The target was a DUF4286 domain-containing protein from an unclassified Flavobacteriaceae bacterium, possibly a single domain of it. Its site was a stretch of strands with neighboring loops and helices, where a hydrophobic patch lay beside several acidic side chains. All structures and outcomes here were computed, and none was measured.

Target sequence: MILYNITCNVEAAAEKNWLEWVDPQLQEWSKSENLKSTTLLQLKSNSPSDEVIYALQFHIADPDILQKFLTKEEPLIKEEINKKFGESVLHFSSQLQILKEYQ

Starting binder, a 119-residue nanobody: EVQLLESGGGEVQPGGSLRLSCAASGFTLSSYDMSWYRQAPGKQREWVSHIKEDGSIRYAESVKGRFTISRDNAKNTLYLQMSSLRAEDTAVYYCARIVTSEFLPFRVWGQGTLVTVKP

Predicted structure:
Amino acid sequence: MILYNITCNVEAAAEKNWLEWVDPQLQEWSKSENLKSTTLLQLKSNSPSDEVIYALQFHIADPDILQKFLTKEEPLIKEEINKKFGESVLHFSSQLQILKEYQ
Amino acid sequence: EVQLLESGGGEVQPGGSLRLSCAASGFTLSSYDMSWYRQAPGKQREWVSHIKEDGSIRYAESVKGRFTISRDNAKNTLYLQMSSLRAEDTAVYYCARIVTSEFLPFRVWGQGTLVTVKP
Repeated sequence: MILYNITCNVEAAAEKNWLEWVDPQLQEWSKSENLKSTTLLQLKSNSPSDEVIYALQFHIADPDILQKFLTKEEPLIKEEINKKFGESVLHFSSQLQILKEYQ
Repeated sequence: EVQLLESGGGEVQPGGSLRLSCAASGFTLSSYDMSWYRQAPGKQREWVSHIKEDGSIRYAESVKGRFTISRDNAKNTLYLQMSSLRAEDTAVYYCARIVTSEFLPFRVWGQGTLVTVKP
């Protein structure tokens, strides 16, 4: 299992529009045959801030499926974020191998 | 030390023009994505425009057609040419170096320069 993670730094002024856009987008993306699921996370903070950190997580079964996602879907996801938000939303992507899940 | 120093702010009449400058030191400006942001009194900071390392440019809808971002690589300086200024453009303008090579992406801020459009 591979976790494709996009960390998003969202300017506070853009946050309402970001959440209104990203929530239905993650629901729609989760229907892809290349994804087992999607998860929206927020980094918890104790203080008001000009920036809020989110993570978009895409669960992918194996490396062959990951390659299809990286070729066909991931560029479109990043393009839509850039087009809609410019640098009100900064993003960094990482690929994590899930070694084990414990109960 | 990475530093960004904005200048060129001031008072202007509606319909007027200003050019903001952002002098960069401690890094090569053309090797990074660079942005302008602004913060009006009592409001949240908002993104205005960027110029990416590859030279691609985008603007917030509120400033399209009125503002032009550019850079001079020889002077290591970023510019924002503002025209057709309106009262709602009154703000402190900040330039920023954008860092997206880290797990938690962030902005490196300048000190800001005040633009006042007199009603």

Numbering runs sequentially along each chain, without an antibody scheme. In the starting model, the binder's CDR3 lay across target T7, N9 and L90 to F92, while CDR2 reached target N82, K83 and E87. The framework joined in, with binder R45 pairing with target E11, D50 and E51. Each mutant was built on the best design so far, called the parent, and compared with it.

Honestly, the P105S/R107D mutant looked like a big step backward in predicted binding. In the parent's CDR3, P105 sat against target T7, L90, H91 and F92, with a backbone hydrogen bond to N9. Binder R107 formed salt bridges with target E11 and E51. The mutant could not be placed reliably. An aspartate would plausibly be repelled by those glutamates, but the two changes could not be separated.

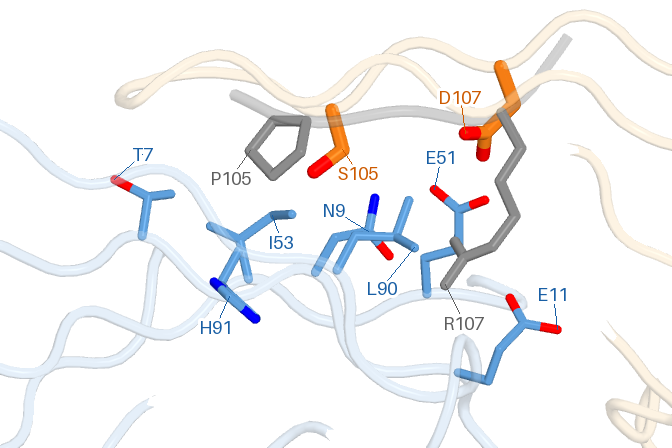
R107D and P105S laid onto the parent's pose near target T7, N9, E11, E51 and L90, with old side chains gray, new ones orange and target residues blue. Only one of the repeated predictions is pictured each time, with dashes for its possible hydrogen bonds; the text follows the consensus of the predictions, so the two can differ.

Put simply, P105S with F106V was predicted to make the binder stick far less tightly, and no dependable complex emerged. Binder F106, also in CDR3, had only grazed target N9 and L90. That made the well-packed proline the likelier source of the loss, though valine may have contributed.

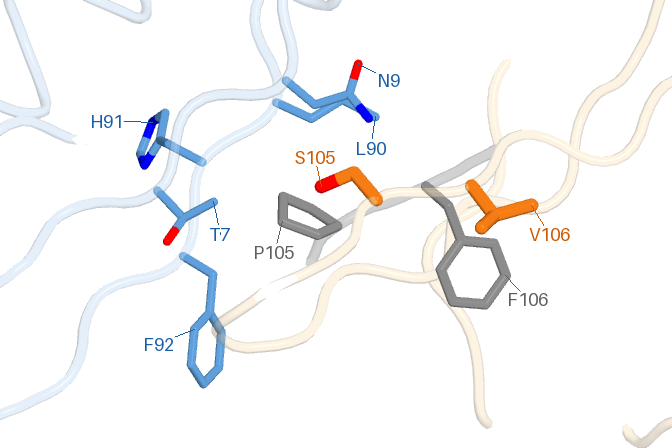
P105S and F106V beside target T7, N9, L90, H91 and F92.

The L104I mutant was set against the parent, and its modelled binding was superior. Leucine at this CDR3 position had only brushed target T7 and I53, whereas isoleucine settled against I53. The two are the same size, so moving the branch closer to the backbone probably gave a better hydrophobic fit. This became the parent.

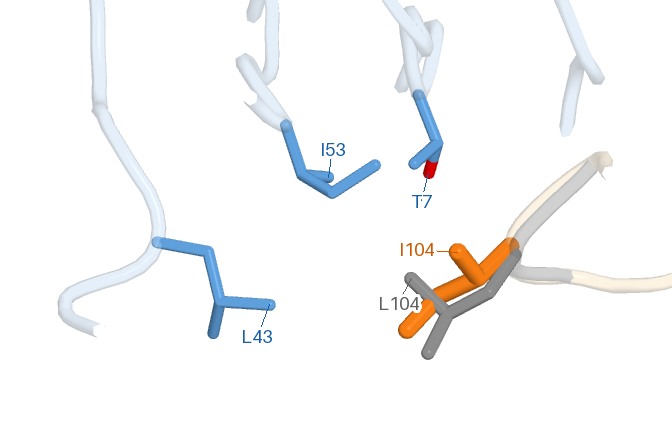
L104I beside target T7, L43 and I53.

When F103L and I104L were applied, predicted binding went down sharply, leaving no trustworthy pose. Binder F103 had rested on target F92 and S94 and hydrogen-bonded through its backbone to T7, while binder I104 had supplied the contact with target I53. Since I104L was a reversion, this mutant amounted to the starting design plus F103L, which suggested that leucine suited position 103 poorly.

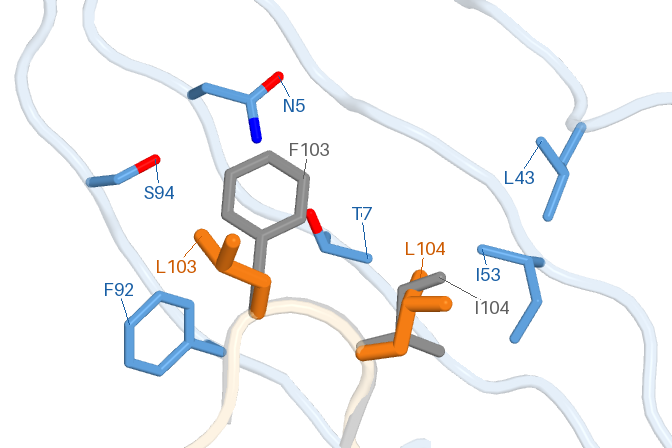
F103L and I104L with target T7, I53, F92 and S94.

Computed affinity following F103Y and R107G turned out much lower, and the binding mode became uncertain. Glycine removed the side chain that had reached target N9, E11, E51, E87 and L90, and may have loosened CDR3. Tyrosine added a hydroxyl to the ring beside target F92. Losing arginine was the more drastic change chemically, but either could have mattered.

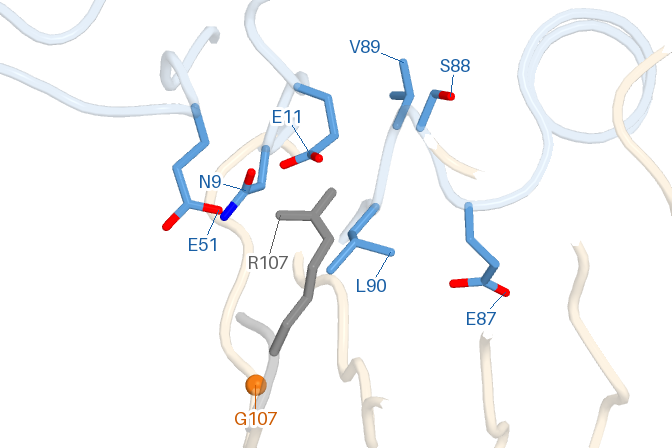
R107G laid onto the parent's pose among target N9, E11, E51, E87 and L90.

The predicted effect of S35Y with T100A on binding was strongly detrimental. Binder S35 in CDR1 had just reached target E87, and binder T100 in CDR3 had skimmed target L90, H91 and F92. Such light contacts did not explain why the mutant lacked a convincing pose, although a bulky tyrosine may have crowded its neighbors.

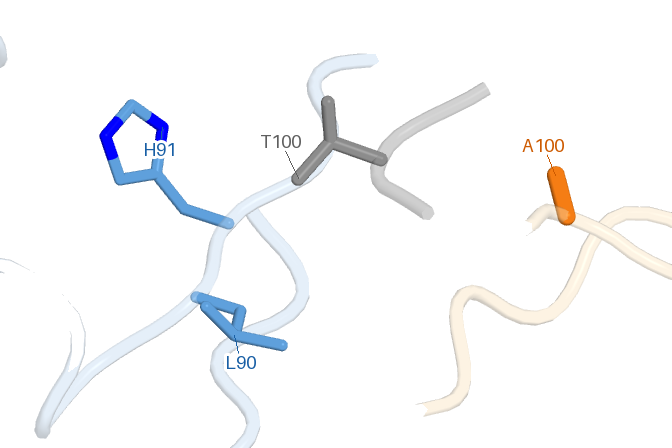
T100A laid onto the parent's pose next to target L90 and H91.

Honestly, T100V alone looked like a step backward in the prediction. Valine swapped threonine's hydroxyl for a methyl and kept the same glancing contact with target L90, H91 and F92. The extra hydrophobicity bought no new packing in this parent, and the contacts offered no clear reason for the decline.

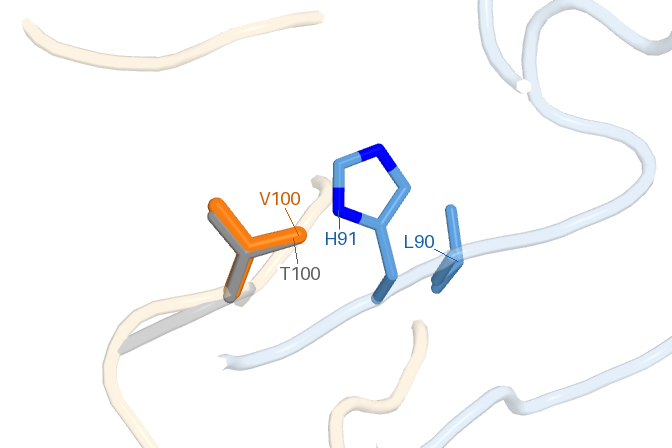
T100V next to target L90 and H91.

Put simply, F103I with P105I made the modelled binder hold on far less tightly. The aromatic ring on target F92 and S94 and the proline on target T7 and L90 to F92 both gave way to branched side chains, and no reliable complex was found. Keeping both positions hydrophobic was evidently not enough, perhaps because loop shape also mattered.

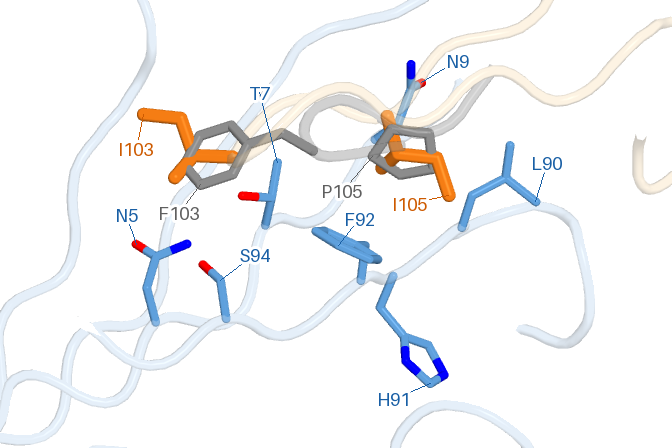
P105I and F103I with target T7, N9, L90, F92 and S94.

Set against the parent, the H50N mutant was indistinguishable in predicted binding. Histidine at this CDR2 position had leaned on target E87. Asparagine kept that contact and added a hydrogen bond to it. A new hydrogen bond can merely replace one made with water, which may be why nothing was gained. The parent kept H50.

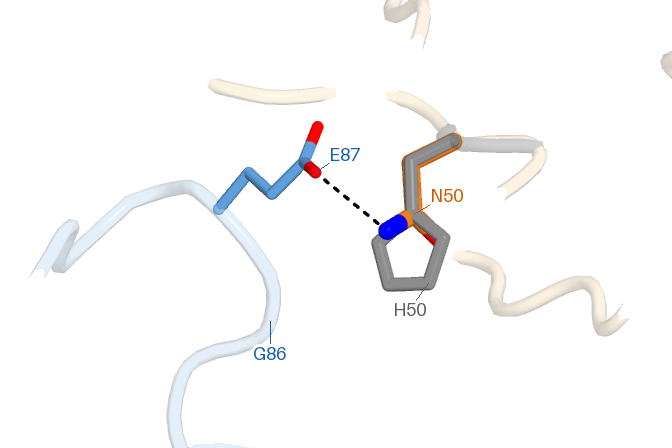
H50N beside target G86 and E87.

When P105T was applied, expected binding fell steeply, and the binder had no well-defined position on the target. This single change showed that replacing the proline could be enough to upset the interface. Its ring probably did two jobs, fitting against target T7, L90, H91 and F92 while restraining the backbone that hydrogen-bonded to target N9.

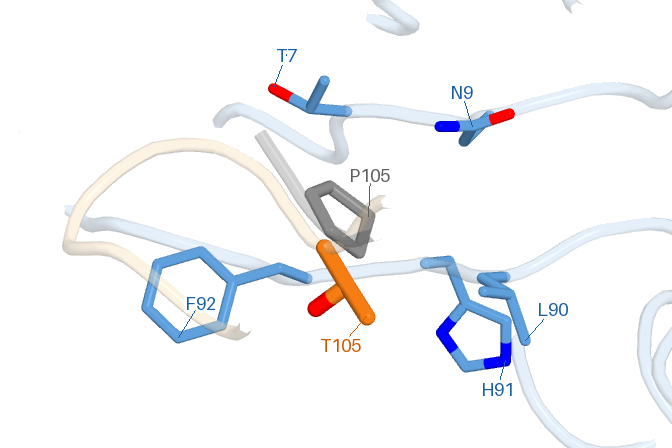
P105T with target T7, N9, L90, H91 and F92.

Predicted affinity following F103G and F106L turned out higher. Glycine gave up the packing on target F92 and S94 and the backbone bond to T7, retaining only faint contact with T7 and F92. Binder L106 grazed target N9 and L90, as phenylalanine had.

Elsewhere, binder T100 now packed against target F92, binder R58 against target N82, and binder W47 gained a backbone hydrogen bond to target E11. Binder I98 lost its contact with target E87, and binder R107 its salt bridge to target E11. A smaller, more flexible loop may have let the interface resettle, though neither change could be credited alone. Both were carried forward.

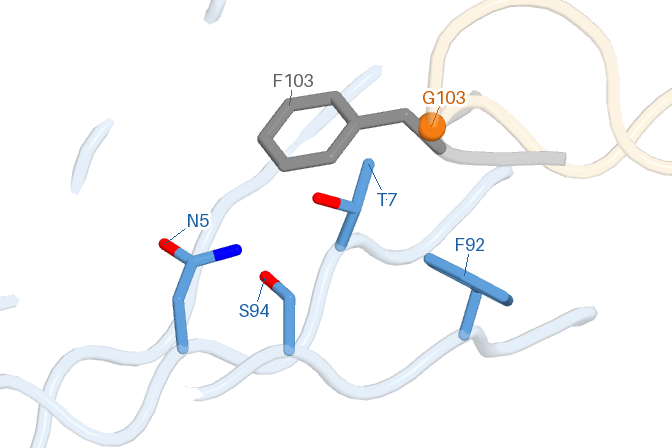
F103G near target N5, T7, F92 and S94.

The effect of P105L with R107Y on computed binding was severely detrimental, with no credible docking. In this parent, R107 hydrogen-bonded to the backbones of target N9, E87 and S88 and paired with E51. Tyrosine could offer neither the charge nor the same spread of hydrogen bond donors, and leucine removed the proline's backbone constraint as well.

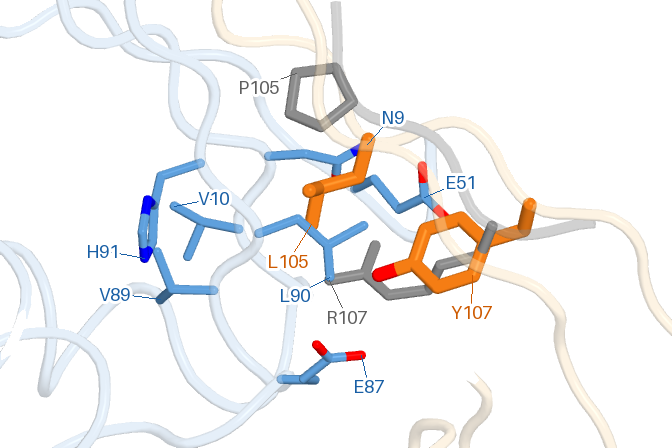
R107Y and P105L laid onto the parent's pose near target N9, E51, E87, L90 and H91.

Honestly, the P105V/R107N mutant looked like a major setback in modelled binding. Its placement was too uncertain to read new contacts. Valine remained hydrophobic and asparagine could still donate hydrogen bonds, but the former lacked proline's ring and the latter was neutral and probably too short to span target N9, E51 and E87.

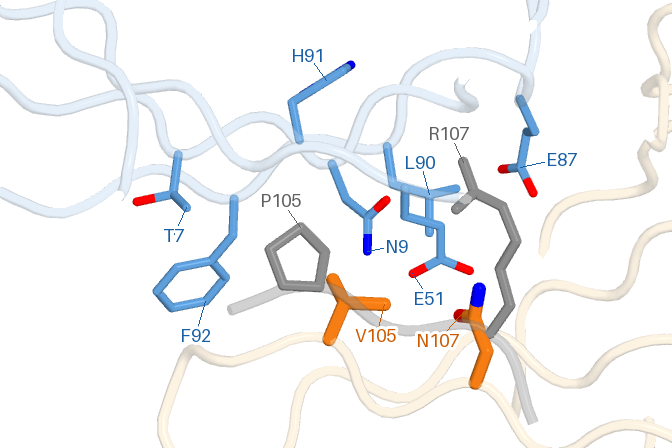
P105V and R107N laid onto the parent's pose by target T7, N9, E51, E87 and F92.

Put simply, P105E with R107K was predicted to weaken the binder's grip greatly, and it yielded no firm pose. Lysine preserved the positive charge that had faced target E51, while glutamate introduced an acid where proline had met target L90 and F92. That could have accounted for the loss, so whether lysine could stand in for arginine stayed open.

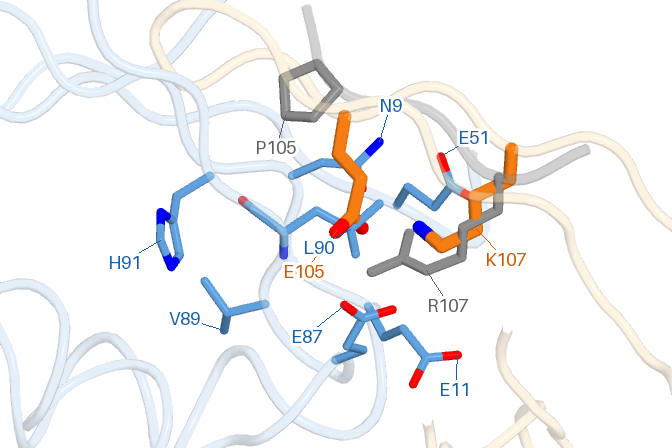
R107K and P105E laid onto the parent's pose among target N9, E11, E51, E87 and L90.

The R58S/P105V mutant was compared with the parent, and its predicted binding was far inferior. Serine shortened the CDR2 side chain that had rested on target N82, and valine replaced the proline lying across the target's strands. No reliable arrangement emerged. Given the result with P105T, this said little about binder R58 itself.

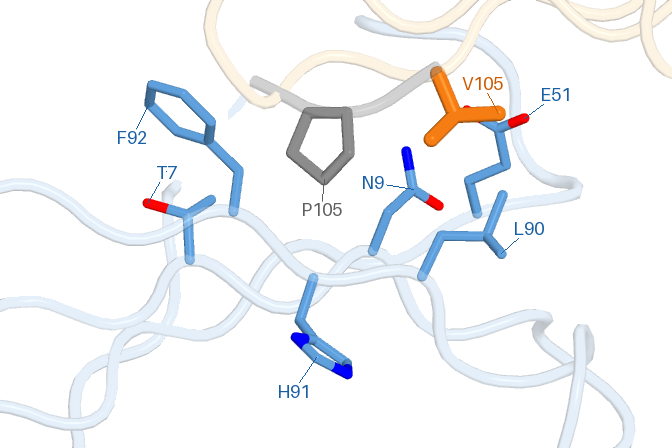
P105V with target T7, N9, L90, H91 and F92.

When I98L was applied, computed binding went down. Isoleucine at this CDR3 position had sat against target L90. Leucine kept that contact and also reached target E87, to which binder H50 gained a hydrogen bond. The contacts therefore did not explain the drop, a reminder that a busier interface need not be a better one.

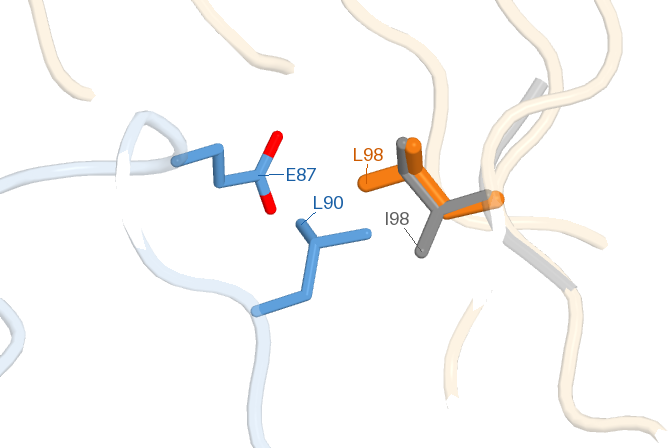
I98L beside target E87 and L90.

Modelled affinity following K52E and T100V turned out higher, and both changes were kept. Binder K52 in CDR2 had lightly touched target N82 and E87, whereas glutamate made no lasting contact. Binder V100 packed against target F92, as threonine had. Around target E87, binder R58 gained a salt bridge, binder D33 no longer brought a like charge close, and binder S35 lost a hydrogen bond. Binder W47 also came off target S88.

T100V alone had hurt in an earlier parent, where that position only skimmed the target. Valine may have suited the closer contact with target F92, or K52E may have rearranged the charges around target E87. This pair could not distinguish those explanations.

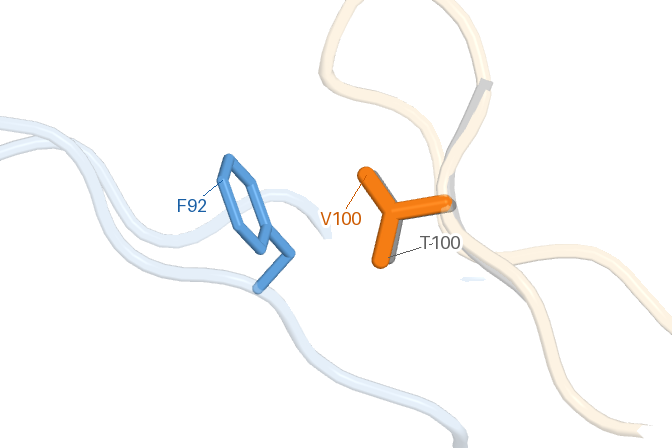
T100V against target F92.

The best design overall carried K52E, T100V, F103G, L104I and F106L. It was predicted to bind far better than the starting nanobody, with a confidently modelled interface.

Its sequence: EVQLLESGGGEVQPGGSLRLSCAASGFTLSSYDMSWYRQAPGKQREWVSHIEEDGSIRYAESVKGRFTISRDNAKNTLYLQMSSLRAEDTAVYYCARIVVSEGIPLRVWGQGTLVTVKP

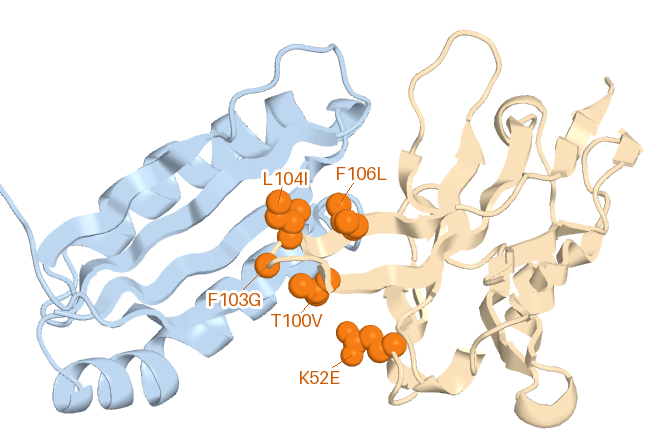
The whole final complex, with the target pale blue, the binder pale orange and side chains that differ from the start as orange spheres.

For this target, the predictions favored a CDR3 with proline at 105, lying on target T7 and L90 to F92 with its backbone bonded to N9. They also favored keeping arginine at 107 to link target N9, E51, E87 and S88, although it was never changed alone. Around these, the best design used branched hydrophobic side chains, with binder I98, V100 and I104 on target L90, F92 and I53, respectively. Isoleucine beat leucine at both 98 and 104, while valine at 100 depended on context. Position 103 did not need an aromatic ring, at least when glycine came with L106.

Outside CDR3, the favored model met the target's acids with arginines, pairing binder R45 with target E11 and E51 and binder R58 with target E87. The binder's framework aromatics Y37 and W47, which were never varied, covered target E11, G86 and E87, and either histidine or asparagine served at binder position 50. The predictions argued against replacing P105, putting leucine at 98 or 103 and, less certainly, giving up R107 or adding bulk at 35.